Interviewer: The target is a bacterial peptidase A2 domain-containing protein: MSIEFPLRQKRTPFGLVSDPKIPVTIRLLRGDRRYYFLLDTGADFSLAPRRLAHQVGLDWEQLRASQVIGVEQRGVNARVGRLPIRVGPLDFTVRCFFVDALRTPFILGRADFLDHLILHIDPSARRIILDDIP

The starting nanobody, numbered sequentially along its chain, is: QVQLQESGGGLEQPGGSLRLSCATSGVGLIILPQGWYRQAPGKQRELVATFSLFGTTKYADFVEGRFTISRDNAKNTVYLQMNGLRPEDTAVYYCHATAFFRNDVDIDDYWGQGTQVTVSS

The predicted pose of the binder on its target:
Amino acid sequence: MSIEFPLRQKRTPFGLVSDPKIPVTIRLLRGDRRYYFLLDTGADFSLAPRRLAHQVGLDWEQLRASQVIGVEQRGVNARVGRLPIRVGPLDFTVRCFFVDALRTPFILGRADFLDHLILHIDPSARRIILDDIP
Amino acid sequence: QVQLQESGGGLEQPGGSLRLSCATSGVGLIILPQGWYRQAPGKQRELVATFSLFGTTKYADFVEGRFTISRDNAKNTVYLQMNGLRPEDTAVYYCHATAFFRNDVDIDDYWGQGTQVTVSS
């Protein structure tokens, strides 16, 4: 099974670069919402802001405390939980680090997601393709 | 504690109908796929139908459009409407859920005790 998304570009001070974000459906307490997550083959695990943990009904104080992968500051709080997501017609339940910092990105990493797919990033065709591994 | 409570089995004639129910309880439990498996004597347990968290349904080929899975989110209950029953549908039907507790990372499988469906020949 193959899922396609457009590969958009973002403007930087040094020119346009590919911006491989995909729409991800998450079930919040108030209903399903779509979020754009950056696909990041360099991330071991997925990341999201602490506020998302609250919105999906997780209790921050009950989540297991952990360090954010690649975090350089001492004292950046992160907690790990499971986050059910839908990408196109496919469902995943990823381990996600919820980070208590102002500028936390939405990232889909390798564990429970990219490790189970073939990812194609094609800037010339402006396409992102996720192929399910048979 | 997690409990899957099946009901609705019984004896039916060919072409008849039954509605199975599976109520799930467990404080803080998040159910991913939930559905039905069946096991006839001397056979392996096999998938009948599942309903995912986001509403995707899946049916075994032998269902042939005769069964419908649905969910009542308010009651935390999954149903299997079984129409056009055949003697080959005779089996113990088990409710199954894959789930995790809110705030945990471990995902586990849960099974009910089973309910007998018998279709006379």

Designer: All structures and binding outcomes here come from computational prediction, not measurement.

Interviewer: What happens when the binder takes Phe54 to Leu in CDR2 and Ile107 to Phe in CDR3?

Designer: The calculation strongly disfavors this mutant. Phe54 normally lies against target Thr25, Arg27, Pro84, Ile85, Arg86 and Asp91, while Ile107 meets target Arg82 and Thr93. Leucine may cover too little of that broad patch, but the mutant has no reliable placement, and either substitution could be responsible.

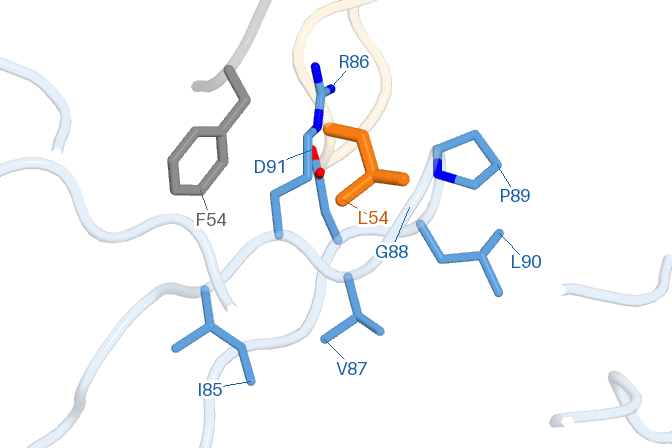
Phe54 to Leu overlaid on the earlier pose, with the old side chain gray, the new one orange and target Ile85 through Asp91 blue. Here and below, any dashes link polar atoms that lie close in one sampled model; the text counts only contacts that most of the models share.

Interviewer: What about Asp104 to Ser and Val105 to Ile, both in CDR3?

Designer: They are predicted to stabilize the complex, and both enter the working design. Like valine, Ile105 rests on target Val80 and Gly81 and makes a backbone hydrogen bond to Arg82; its extra carbon may fill the space better. Position 104 only grazes the target either way. Binder Phe100 gains contact with target Thr93, while binder Asn103 loses its packing against Asp59.

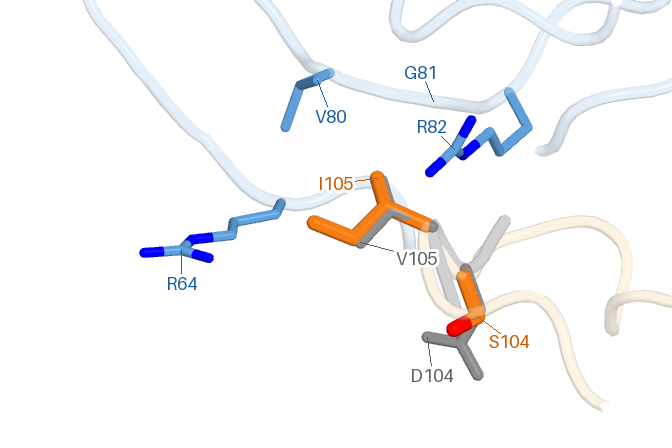
Val105 to Ile and Asp104 to Ser beside target Val80, Gly81 and Arg82.

Interviewer: And Phe54 to Leu with Phe100 to Lys?

Designer: That pair is heavily disfavored. Phe100, in CDR3, covers target Arg82, Pro84 and Thr93. Lysine would replace its ring with a positive charge near an arginine, plausibly a poor match, though no dependable bound structure emerges to show it.

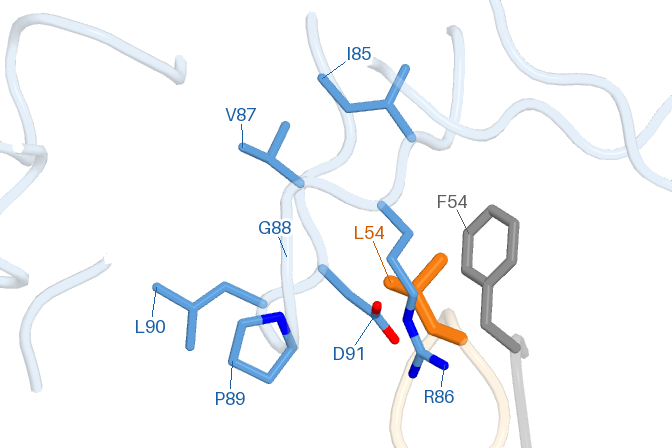
Phe54 to Leu superimposed on the earlier pose, near target Ile85, Arg86 and Asp91.

Interviewer: How does Phe54 to Leu fare with Ile107 to Met?

Designer: A large destabilization is predicted, and the binder's position becomes uncertain. Flexible methionine may sit less snugly than isoleucine against target Arg82 and Thr93, but its effect cannot be separated from losing the ring at binder position 54.

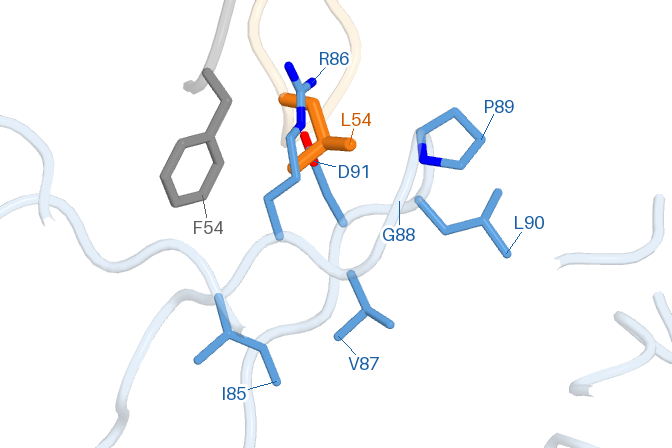
Phe54 to Leu laid onto the earlier pose, alongside target Ile85 through Asp91.

Interviewer: What do Pro33 to Val in CDR1 and Ser52 to Trp in CDR2 do?

Designer: The calculation favors them, so both join the working design. Ser52 hydrogen-bonds to target Asp91, whereas Trp52 lies against it, perhaps burying more surface. Position 33 has no consistent target contact before or after, so any contribution is probably through loop shape. Binder Asn103 regains its packing against target Asp59, and Phe100 loses target Thr93.

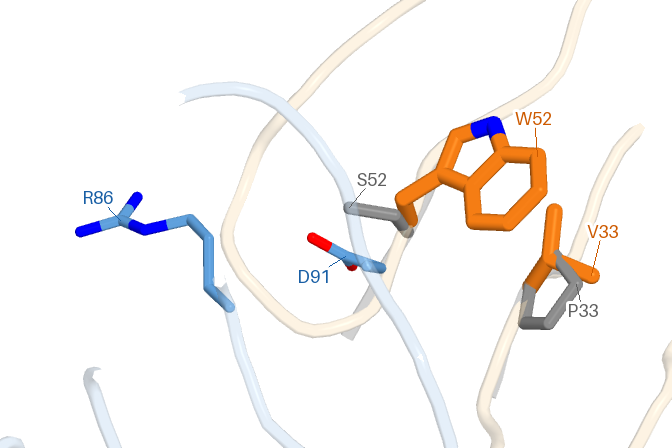
Ser52 to Trp and Pro33 to Val, with target Arg86 and Asp91.

Interviewer: Within CDR1, what about Ile30 to Val and Leu32 to Gly?

Designer: This mutant is predicted to destabilize the complex greatly, and it cannot be placed with confidence. Ile30 only brushes target Pro84, but Leu32 sits against both Pro84 and Thr93. Glycine removes that side chain and loosens the backbone, making it the likelier cause.

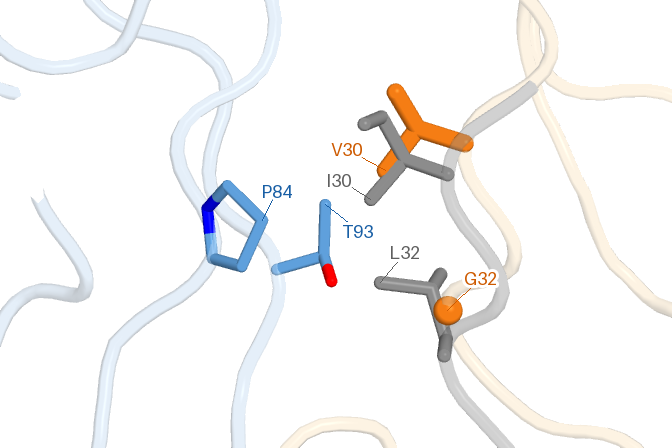
Leu32 to Gly and Ile30 to Val near target Pro84 and Thr93.

Interviewer: Suppose CDR3 takes Arg102 to Gln and Ile105 to Ser.

Designer: That is strongly disfavored. In the working design, Arg102 hydrogen-bonds to the backbone of target Val56 and lies along Gly57 and Leu58, while Ile105 covers target Val80 through Arg82. Glutamine has less reach and serine little nonpolar surface, so both could weaken those contacts, although the mutant's binding geometry is unresolved.

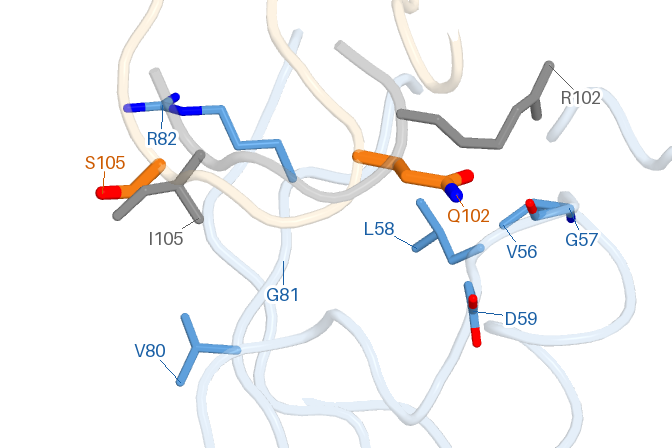
Arg102 to Gln and Ile105 to Ser, with target Val56 through Asp59 and Val80 through Arg82.

Interviewer: How about the neighboring substitutions Leu53 to Val and Phe54 to Leu?

Designer: The predicted complex is far less stable, with no trustworthy arrangement. Leu53 touches target Pro84 and forms a backbone hydrogen bond to Arg27, and Phe54 forms another to target Arg86. Shrinking both side chains may remove the packing that supports these bonds.

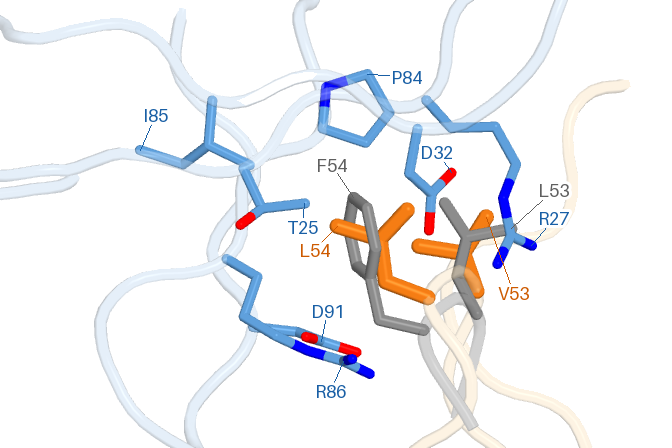
Phe54 to Leu and Leu53 to Val among target Arg27, Pro84 and Arg86.

Interviewer: What comes of Ile30 to Phe with Leu32 to Gln?

Designer: The calculation disfavors it by a wide margin. Phe30 merely skims target Val56. Gln32 keeps contact with target Thr93 and adds a hydrogen bond to it, but loses leucine's contact with Pro84. Nonpolar cover on that proline may matter more than the added bond, or the contacts gained by binder Phe100 and Arg102.

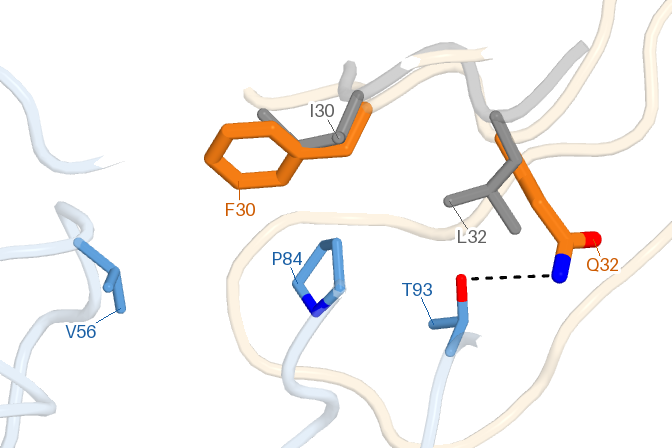
Leu32 to Gln and Ile30 to Phe, with target Val56, Pro84 and Thr93.

Interviewer: And Leu53 to Trp with Ile105 to Tyr?

Designer: Together they are predicted to destabilize the complex severely. Leucine at target Pro84 and isoleucine at target Val80 through Arg82 both give way to large rings. These might disturb the nearby backbone hydrogen bonds, but without a credible bound model that remains a guess.

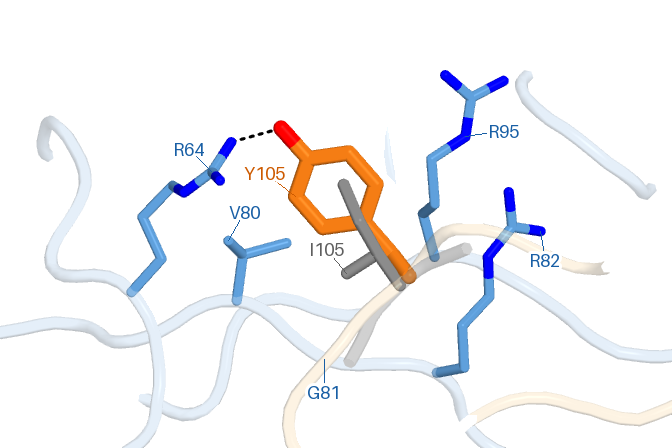
Ile105 to Tyr near target Arg64, Val80, Gly81, Arg82 and Arg95.

Interviewer: What follows from Trp52 to Ser and Asn103 to Gly?

Designer: This mutant is disfavored, though less sharply than the previous one. Ser52 recovers its hydrogen bond to target Asp91 in place of tryptophan's packing. Asn103 nestles against target Asp59, Gln62 and Leu63, hydrogen-bonding to Gln62 and the Asp59 backbone. Glycine loses both bonds and keeps only glancing contacts. Either substitution could contribute.

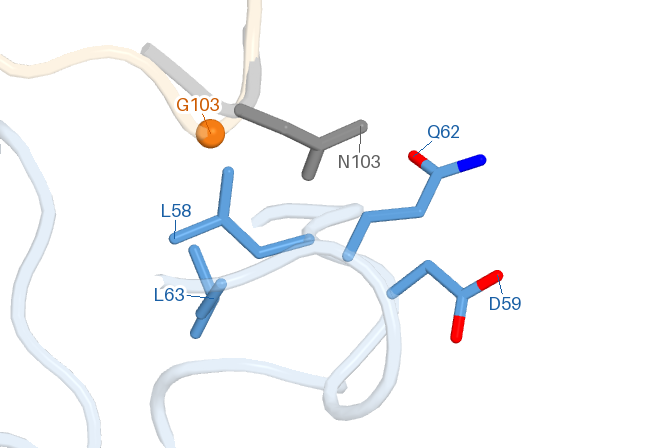
Asn103 to Gly beside target Leu58, Asp59, Gln62 and Leu63.

Interviewer: How do Ser104 to Asp and Ile105 to Tyr compare with the working design?

Designer: They are strongly disfavored. Tyr105 keeps the backbone bond to target Arg82 and adds a hydrogen bond to Arg64, but packs only against Gly81, giving up Val80 and Arg82. Position 104 stays peripheral, which suggests that the loss of isoleucine's close fit matters more.

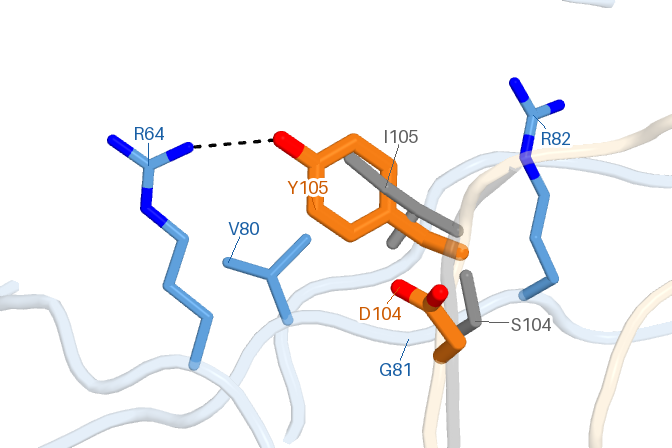
Ile105 to Tyr and Ser104 to Asp, with target Arg64 and Val80 through Arg82.

Interviewer: What about Leu32 to Tyr with Phe54 to Leu?

Designer: The prediction is a large loss of stability. Tyr32 hydrogen-bonds to the backbone of target Asp91, Phe92 and Thr93 but leaves Pro84. Leu54 retains target Arg27, Ile85 and Arg86 while losing Thr25, Ile26, Asp32, Pro84 and Asp91. The new polar bonds apparently cannot make up for the lost packing.

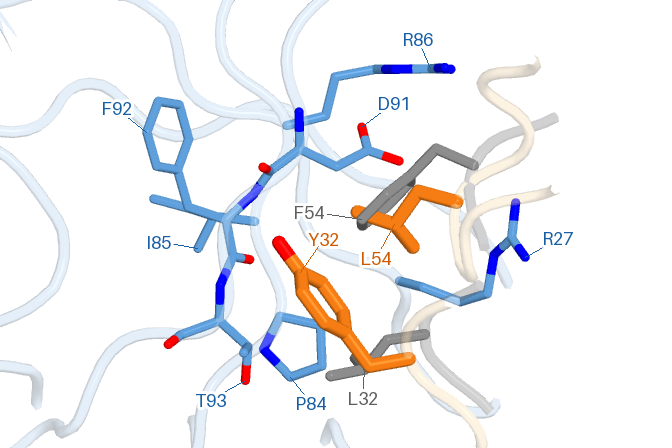
Phe54 to Leu and Leu32 to Tyr, with target Arg27, Pro84, Arg86 and Asp91 through Thr93.

Interviewer: And Ser104 to Asp with Ile107 to Gln?

Designer: The calculation heavily disfavors the pair. Ile107 leans on target Arg82 and Thr93, whereas glutamine hardly reaches them, and binder Arg102 loses target Gly57. Asp104, like serine, makes only faint contact, so lost hydrophobic packing at 107 is a plausible explanation.

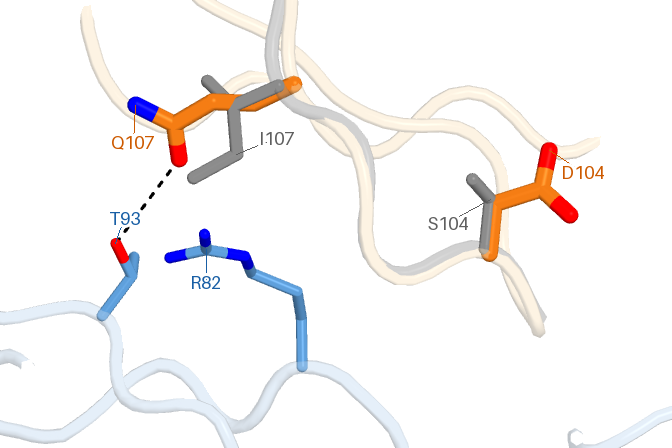
Ile107 to Gln and Ser104 to Asp near target Arg82 and Thr93.

Interviewer: What happens with Ile30 to Val and Phe54 to Leu?

Designer: They are predicted to destabilize the complex greatly, leaving no well-defined binding mode. Ile30 sits at the fringe of the interface, so losing Phe54's extensive contacts is the more probable cause.

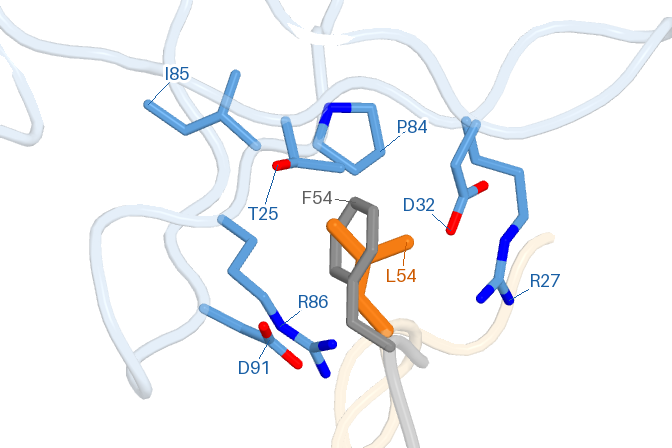
Phe54 to Leu among target Thr25, Arg27, Asp32, Pro84 and Arg86.

Interviewer: Which design comes out best overall?

Designer: The one carrying Pro33 to Val, Ser52 to Trp, Asp104 to Ser and Val105 to Ile. The calculation strongly favors it over the start, with moderate confidence in its interface.

Its sequence is: QVQLQESGGGLEQPGGSLRLSCATSGVGLIILVQGWYRQAPGKQRELVATFWLFGTTKYADFVEGRFTISRDNAKNTVYLQMNGLRPEDTAVYYCHATAFFRNSIDIDDYWGQGTQVTVSS

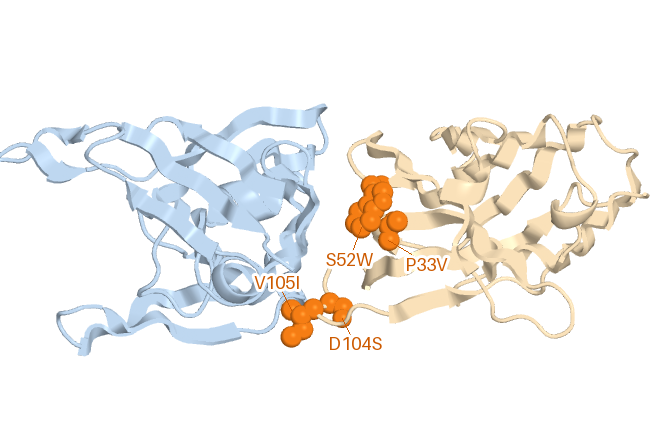
The final complex, with the target pale blue, the binder pale orange and side chains that differ from the start as orange spheres.

Interviewer: What does this target want from a binder?

Designer: The predictions favor hydrophobic cover over the target's strands, especially around Pro84 and Arg82. On the binder, that means aromatic rings at 54 and 100, leucines at 32 and 53, and branched aliphatic side chains at 105 and 107. Tryptophan at 52, against target Asp91, belongs to a favored pair. Binder Arg102 and Asn103 supply hydrogen bonds to the target stretch from Val56 to Gln62.

The predictions argue against leucine at binder position 54, which is disfavored with every partner tried, against tyrosine at 105, and against glycine at 32 or 103. They also discourage polar replacements at 32, 100, 105 and 107, even where new hydrogen bonds appear. Because the substitutions come in pairs, each single-position preference is an inference, but the pattern favors preserving close packing over trading it for extra polar bonds.